# Side-chain replacements in a minibinder against an ACT domain-containing protein

The target is an ACT domain-containing protein from *Baileyella intestinalis*.

Target sequence: MRAIISVIGKDEIGILAKVSGLCAEKKANIVAVTQSVVEGYFSMTMIIQVEDMTCTIGELQNLLDERLPETKNRVMHEDIFYEMHRI

Starting binder: SNREILERVLIEIAKQLEALFEKLGLNSERYLDRMEEFVEDFAEMLGVLSHRFRRRFRRILRRFRRRQ

Modelled complex:
């Protein structure tokens, strides 16, 4: 079971450290990361494993917003494909 | 402008997602639809969602399909 984290902000080094630290704190394993800088904005997308995570996706989103108030963050559960399981 | 920069950053996030999904073996029109939803929701949150952005973004998504 996996989720996606995307982050946009100005401070590249601080962002990665804070996001990965929060993932470790909540037992979300980071599977893959890619990142780039465009026009002075740092952007990063991660895929994390959440089967052992100690908070909900909504709680993770709120914690990211609280701990990185100068960034814009979005968390999406990988099972956004759950509509297909209903068939 | 700041709006145009954020639009380009959102396109970059779409490229990041495509690359990560490809690494995981996700290969279907399904993940492109979900990528579109994710990026458009993010664009709305940032206040840059527009008809122009959607047109540009759909063009990018068509290019991802051809790479698969």
């Amino acid at each position: 079971m996996r989720a996606i984290i995307s982050v946009i902000g100005k401070d590249e080094i601080g962002i990665l450290a804070k996001v990965s630290g929060l993932c470790a704190e909540k037992k979300a394993n980071i599977v893959a990361v890619t990142q780039s800088v465009v026009e002075g904005y740092f952007s990063m997308t991660m895929i994390i494993q959440v089967e052992d995570m100690t908070c909900t996706i909504g709680e993770l989103q709120n914690l990211l917003d609280e701990r990185l108030p100068e960034t814009k963050n979005r968390v999406m559960h990988e099972d956004i494909f759950y509509e297909m399981h209903r068939i | 402008s700041n709006r145009e920069i954020l639009e380009r950053v959102l396109i970059e996030i779409a490229k990041q997602l495509e690359a990560l999904f490809e690494k995981l073996g996700l290969n279907s029109e399904r993940y492109l639809d979900r990528m579109e939803e994710f990026v458009e929701d993010f664009a709305e949150m940032l206040g840059v969602l527009s008809h122009r952005f959607r047109r540009r973004f759909r063009r990018i998504l068509r290019r991802f399909r051809r790479r698969q």

All structures and outcomes here were predicted by computer, and none was measured.

## Helix 1 and the target's strands

The first mutant, F21A, removed a binder ring that rested against the target's Ile4. It yielded a binder predicted to grip about as firmly as the starting design, which remained the reference. Ala21 made no lasting contact, so the ring apparently contributed little.

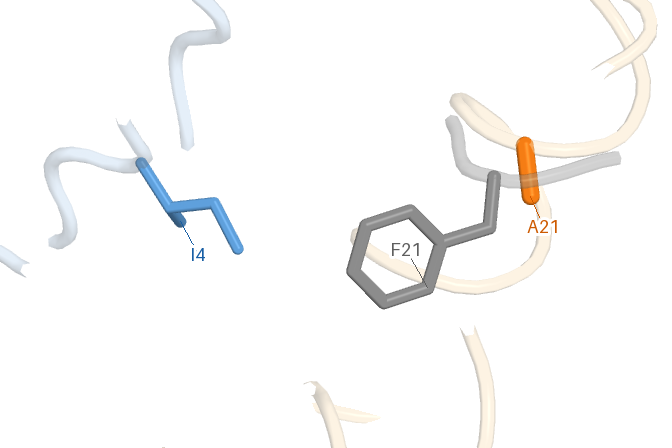
F21A beside the target's Ile4, with the old side chain gray, the new one orange and target residues blue, as in all the close-ups. Dashes in these pictures mark polar contacts in a single prediction; the text counts only contacts that most of the models share.

L24W enlarged a leucine that touched the target's Ile47. With this replacement, the predicted hold loosened. Trp24 reached Val31 and Ala32 as well as Ile47, but the binder's Gln16 lost hydrogen bonds to the target's Ser36 and the backbone of Thr45. The bulky ring may have nudged the helix out of place.

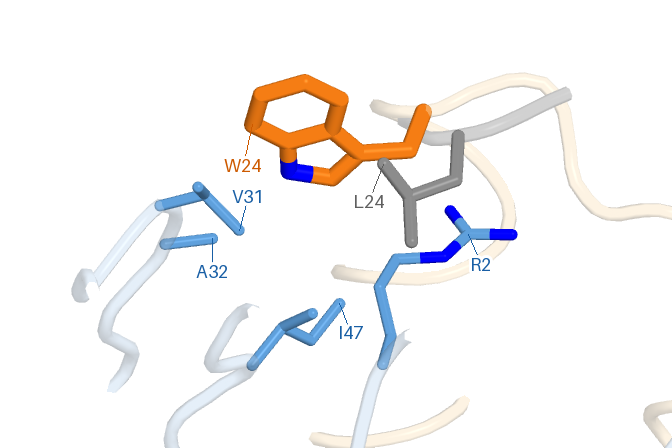
L24W with the target's Arg2, Val31, Ala32 and Ile47.

N2E replaced an asparagine that was hydrogen-bonded to the target's Tyr41. Interaction was predicted to be favoured, and this mutant became the reference. Glu2 kept the bond to Tyr41. A carboxylate can accept a stronger hydrogen bond from a tyrosine hydroxyl than an amide can, although the contacts alone did not explain the gain.

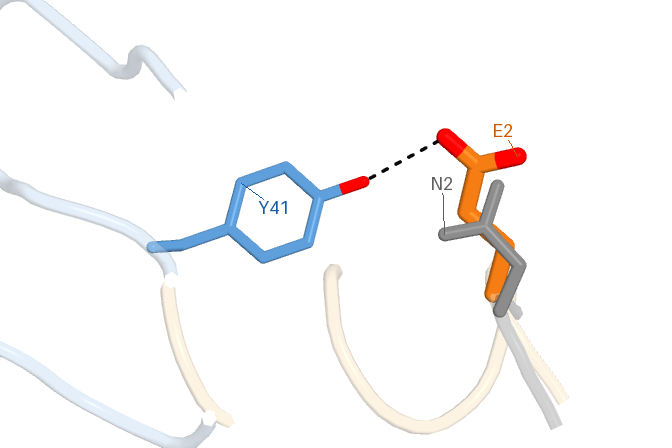
N2E with the target's Tyr41.

L24Y returned to Leu24, which in the new reference lay against the target's Val31 and Ile47. The resulting binder was predicted to grip less firmly. Tyr24 added contact with Ala32, but the binder's Glu12 and Gln16 both lost their hydrogen bonds to the target's Ser36. As with tryptophan, a large ring here seemed to disturb polar contacts further along the helix.

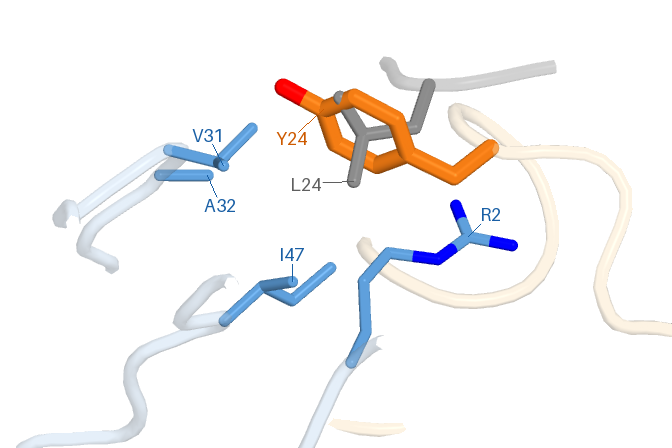
L24Y with the target's Arg2, Val31, Ala32 and Ile47.

L20R put a charge in place of a leucine nestled among the target's Ala32, Val33, Thr34, Thr45 and Ile47. The modelled hold loosened sharply. Arg20 retained only Ala32 and Ile47, while the binder's Glu12 and Ile13 parted from the target's Ser36 and Ser6, respectively. This largely nonpolar patch probably offered nothing to repay the cost of stripping water from a charged group.

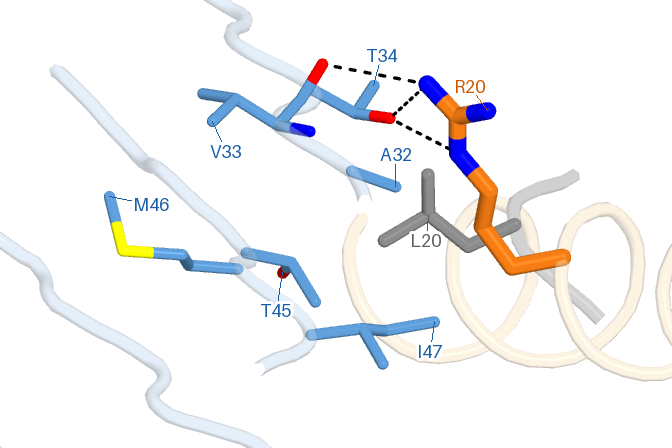
L20R with the target's Ala32, Val33, Thr34, Thr45, Met46 and Ile47.

## Charged positions on both helices

R34N shortened a helix 2 arginine that touched the target's Asp79 and hydrogen-bonded to the backbone of Glu78. Predicted interaction was essentially unaffected, so the reference stayed. Asn34 only grazed Met76, Glu78 and Tyr82, suggesting that the arginine's contacts had been worth little overall.

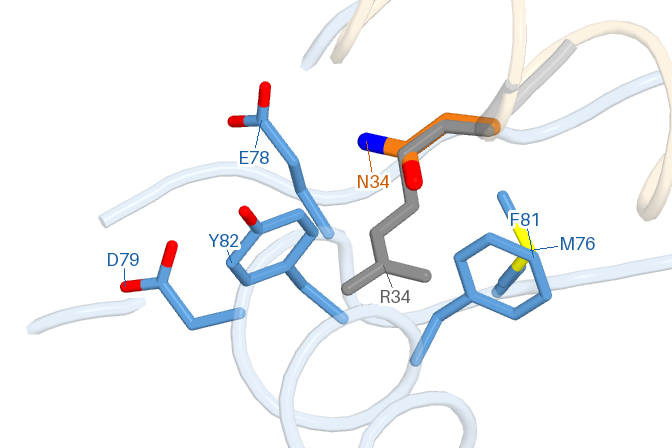
R34N with the target's Met76, Glu78, Asp79, Phe81 and Tyr82.

R8E reversed the charge of a helix 1 arginine that formed a salt bridge with the target's Glu39. It gave a binder expected to grip about as firmly as the reference. The bridge disappeared, and Glu8 merely brushed Val38. Salt bridges exposed to water often add little, which may have been the case here.

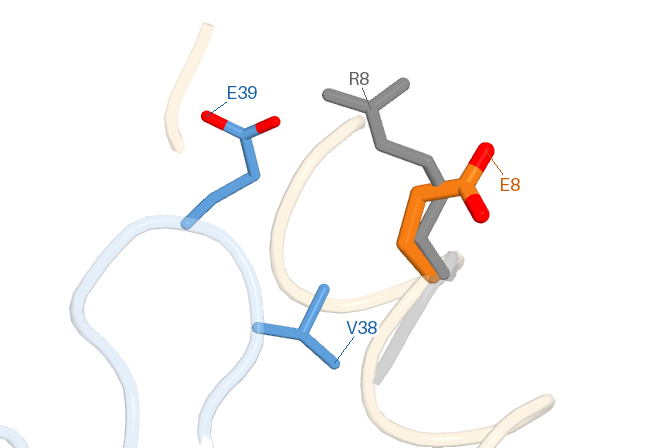
R8E with the target's Val38 and Glu39.

R8S exchanged the same bridging arginine for a small, neutral residue. The computed hold was practically unchanged. Ser8 made only faint contact with the target's Val38 and Glu39. Together, the two mutants suggested that the bridge was dispensable, and the reference kept Arg8.

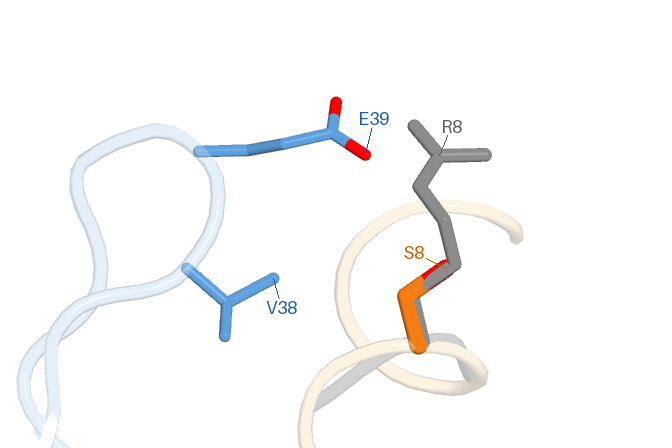
R8S with the target's Val38 and Glu39.

E18H altered a helix 1 glutamate that had no persistent contact with the target. Interaction was predicted to be largely unaffected, and the replacement was not kept. His18 found no partner either, as would be expected of a position outside the interface.

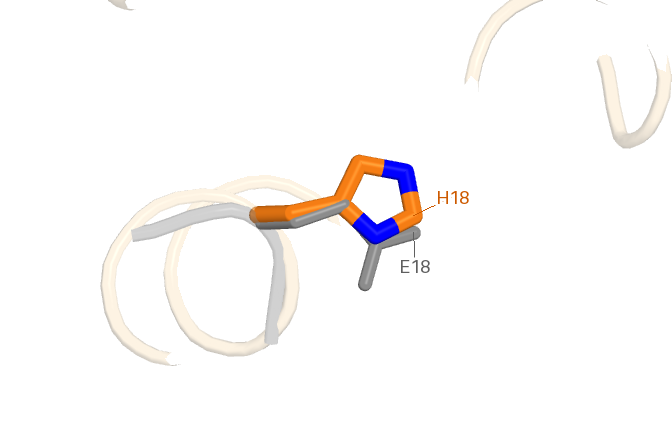
E18H, with no target residue near enough to be drawn.

D41W replaced the helix 2 aspartate that formed a salt bridge with the target's Arg74. The resulting binder was predicted to grip far less firmly. Trp41 lay against Arg74 without the charge pairing, and on helix 1, Glu12 and Ile13 lost the target's Ser36 and Ser6. This bridge may have mattered more than the one at position 8, but the mutant could not separate lost charge from added bulk.

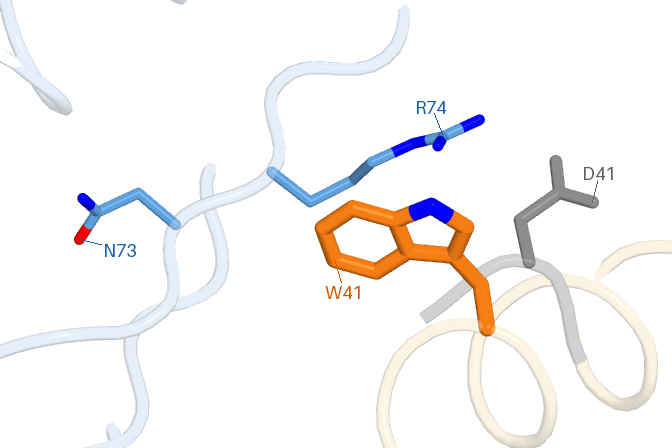
D41W with the target's Asn73 and Arg74.

## Helix 2 and the target from Lys72 onward

M45Q changed a methionine that only skimmed the target's Asn73. The predicted hold tightened, and the reference became N2E+M45Q. Gln45 formed hydrogen bonds with the backbone of Asn73 and with Arg74. Glutamine has a similar reach to methionine but ends in an amide, which probably let it satisfy polar groups along this strand.

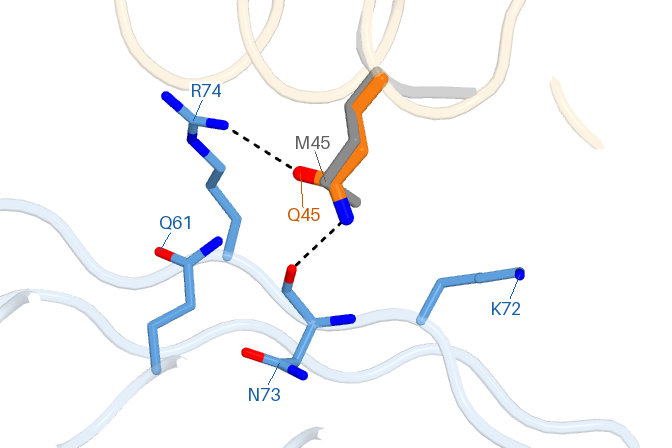
M45Q with the target's Gln61, Lys72, Asn73 and Arg74.

L46I swapped a leucine resting on the target's Lys72 for its isomer. Modelled interaction was about the same, and the reference was retained. Ile46 touched Lys72 too. Either residue could presumably lie along the nonpolar stretch of the lysine side chain.

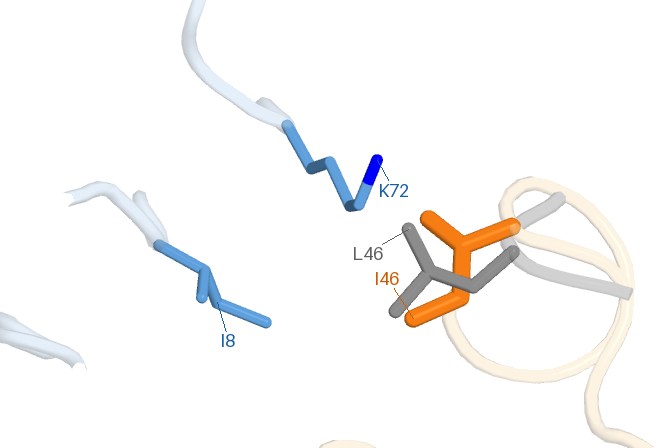
L46I with the target's Ile8 and Lys72.

F42D removed a ring seated among the target's Ser6, Ile8, Lys72, Asn73 and Arg74. It produced a binder predicted to grip much less firmly. Asp42 formed salt bridges with Lys72 and Arg74 but no longer reached Ser6, Ile8 or Asn73, and the binder's Glu12 and Ile13 again lost their serine partners. The new charge pairs apparently could not make up for the space left empty by the ring.

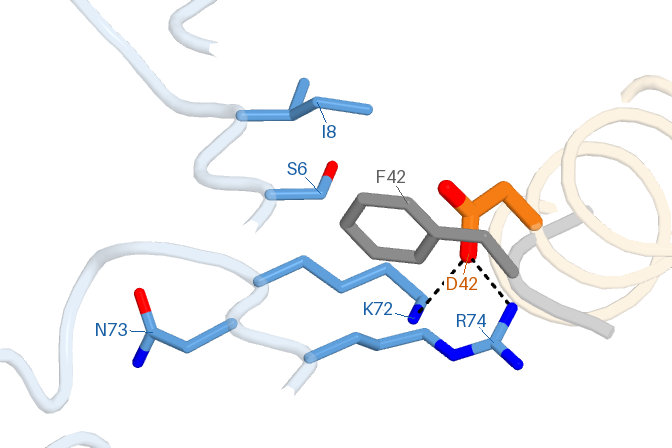
F42D with the target's Ser6, Ile8, Lys72, Asn73 and Arg74.

Y31E made an acid of a tyrosine that leaned on the target's Glu78. The computed hold hardly changed, and the reference stood. Glu31 sat near the like charge of Glu78 with no evident penalty, perhaps because water screened the repulsion beside this loop.

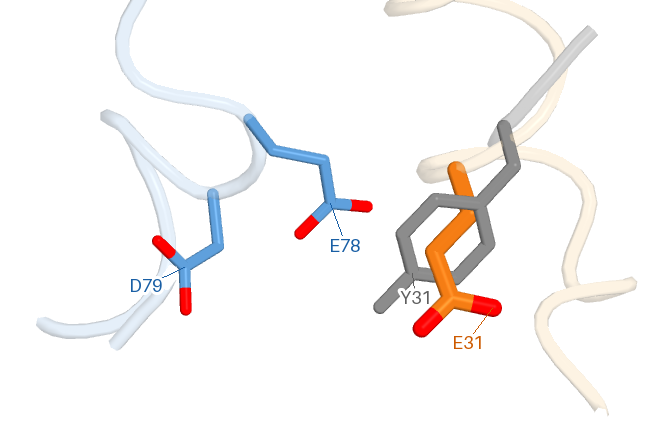
Y31E with the target's Glu78 and Asp79.

F38L trimmed a ring that contacted the target's Ile4, Ser6, Arg74 and Met76. Interaction was predicted to be strongly disfavoured. Leu38 kept the other partners but lost Arg74, and the binder's Gln45 lost its bond to the backbone of the target's Asn73. Being hydrophobic was apparently not enough, and the site probably needed the size and flat face of phenylalanine.

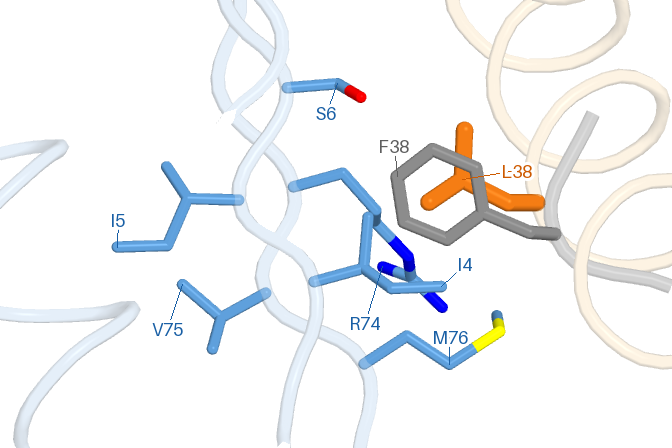
F38L with the target's Ile4, Ile5, Ser6, Arg74, Val75 and Met76.

E37L replaced a glutamate lying against the target's Met76. This binder was expected to grip about as firmly as the reference and was not carried forward. Leu37 touched the same methionine, so the contact seemed indifferent to whether the side chain was acidic or nonpolar.

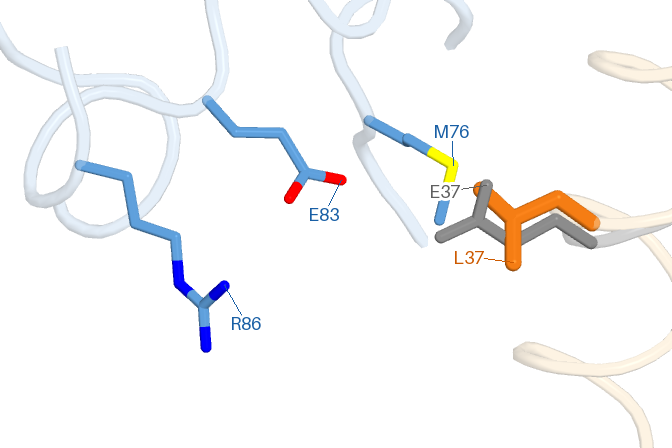
E37L with the target's Met76, Glu83 and Arg86.

L46Q placed an amide where leucine met the target's Lys72. The predicted hold loosened greatly. Gln46 left Lys72 and only grazed Tyr41, and the whole binder shifted: its Val9, Ile13 and Gln16 lost close contact with the target's Ile8, Ser6 and Thr45, respectively. Since isoleucine had been tolerated, a nonpolar residue here probably helped keep the helices seated.

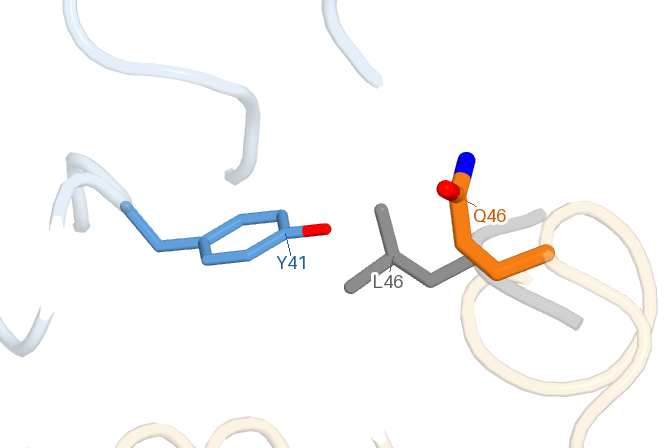
L46Q with the target's Tyr41, with the old binder superimposed on the new pose.

R34F revisited Arg34, which in the current reference touched the target's Met76 and Glu78, hydrogen-bonded to the backbone of His77 and formed a salt bridge with Glu83. Interaction was predicted to be favoured, and this mutant became the reference. Phe34 gave up the polar bonds and settled against Ile4, Met76, Glu78 and Ile80, while the binder's Leu26 and Tyr31 gained contact with the target's Arg2. Gln45 of the binder lost its bond to Arg74 but kept the one to Asn73. The ring probably covered a hydrophobic patch that neither arginine nor asparagine had used well.

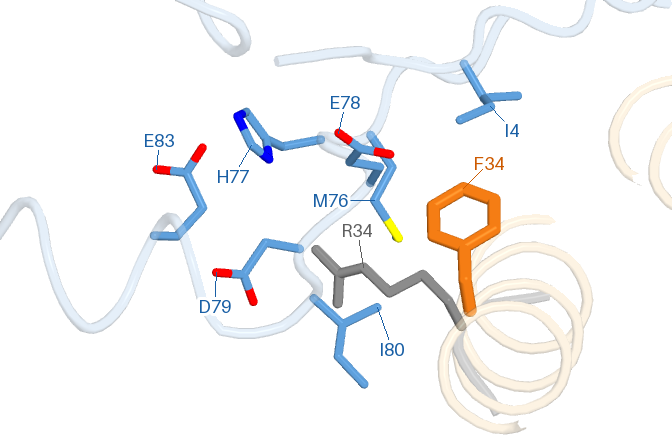
R34F with the target's Ile4, Met76, His77, Glu78, Asp79, Ile80 and Glu83.

## The whole interface

The best design was N2E+R34F+M45Q. It was predicted to bind far better than the starting design, and its interface was modelled with confidence.

Final binder: SEREILERVLIEIAKQLEALFEKLGLNSERYLDFMEEFVEDFAEQLGVLSHRFRRRFRRILRRFRRRQ

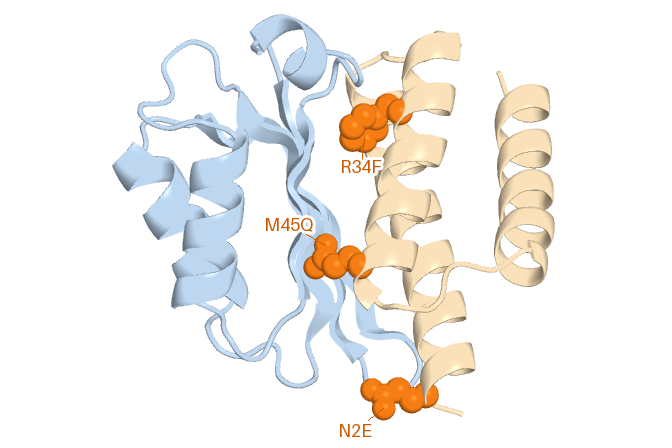
The final complex, with the target pale blue, the binder pale orange and the side chains that differ from the start shown as orange spheres.

## What this target wants from a binder

On helix 2, the predictions favoured phenylalanine at binder positions 34, 38 and 42, covering the target's Ile4, Ser6, Ile8, Arg74, Met76 and Ile80. Beside these rings, they favoured aspartate at 41 to pair with the target's Arg74, glutamine at 45 to reach the backbone of Asn73, and leucine or isoleucine at 46 against Lys72.

On helix 1, they favoured glutamate at 2 facing the target's Tyr41, and leucine at 20 and 24 near Ile47. The binder's Glu12, Ile13 and Gln16 were never replaced, but every mutant predicted to be weaker lost some of their contacts with the target's Ser6, Ser36 or Thr45, so these appeared worth preserving. Binder positions 8, 18, 21, 31 and 37 tolerated the replacements tried.

The predictions argued against a charge at binder position 20 or 42, large rings at 24 or 41, the smaller leucine at 38 and a polar amide at 46. Overall, they favoured well-fitted nonpolar side chains flanked by hydrogen bonds, and extra contacts or salt bridges did not compensate when that fit was disturbed.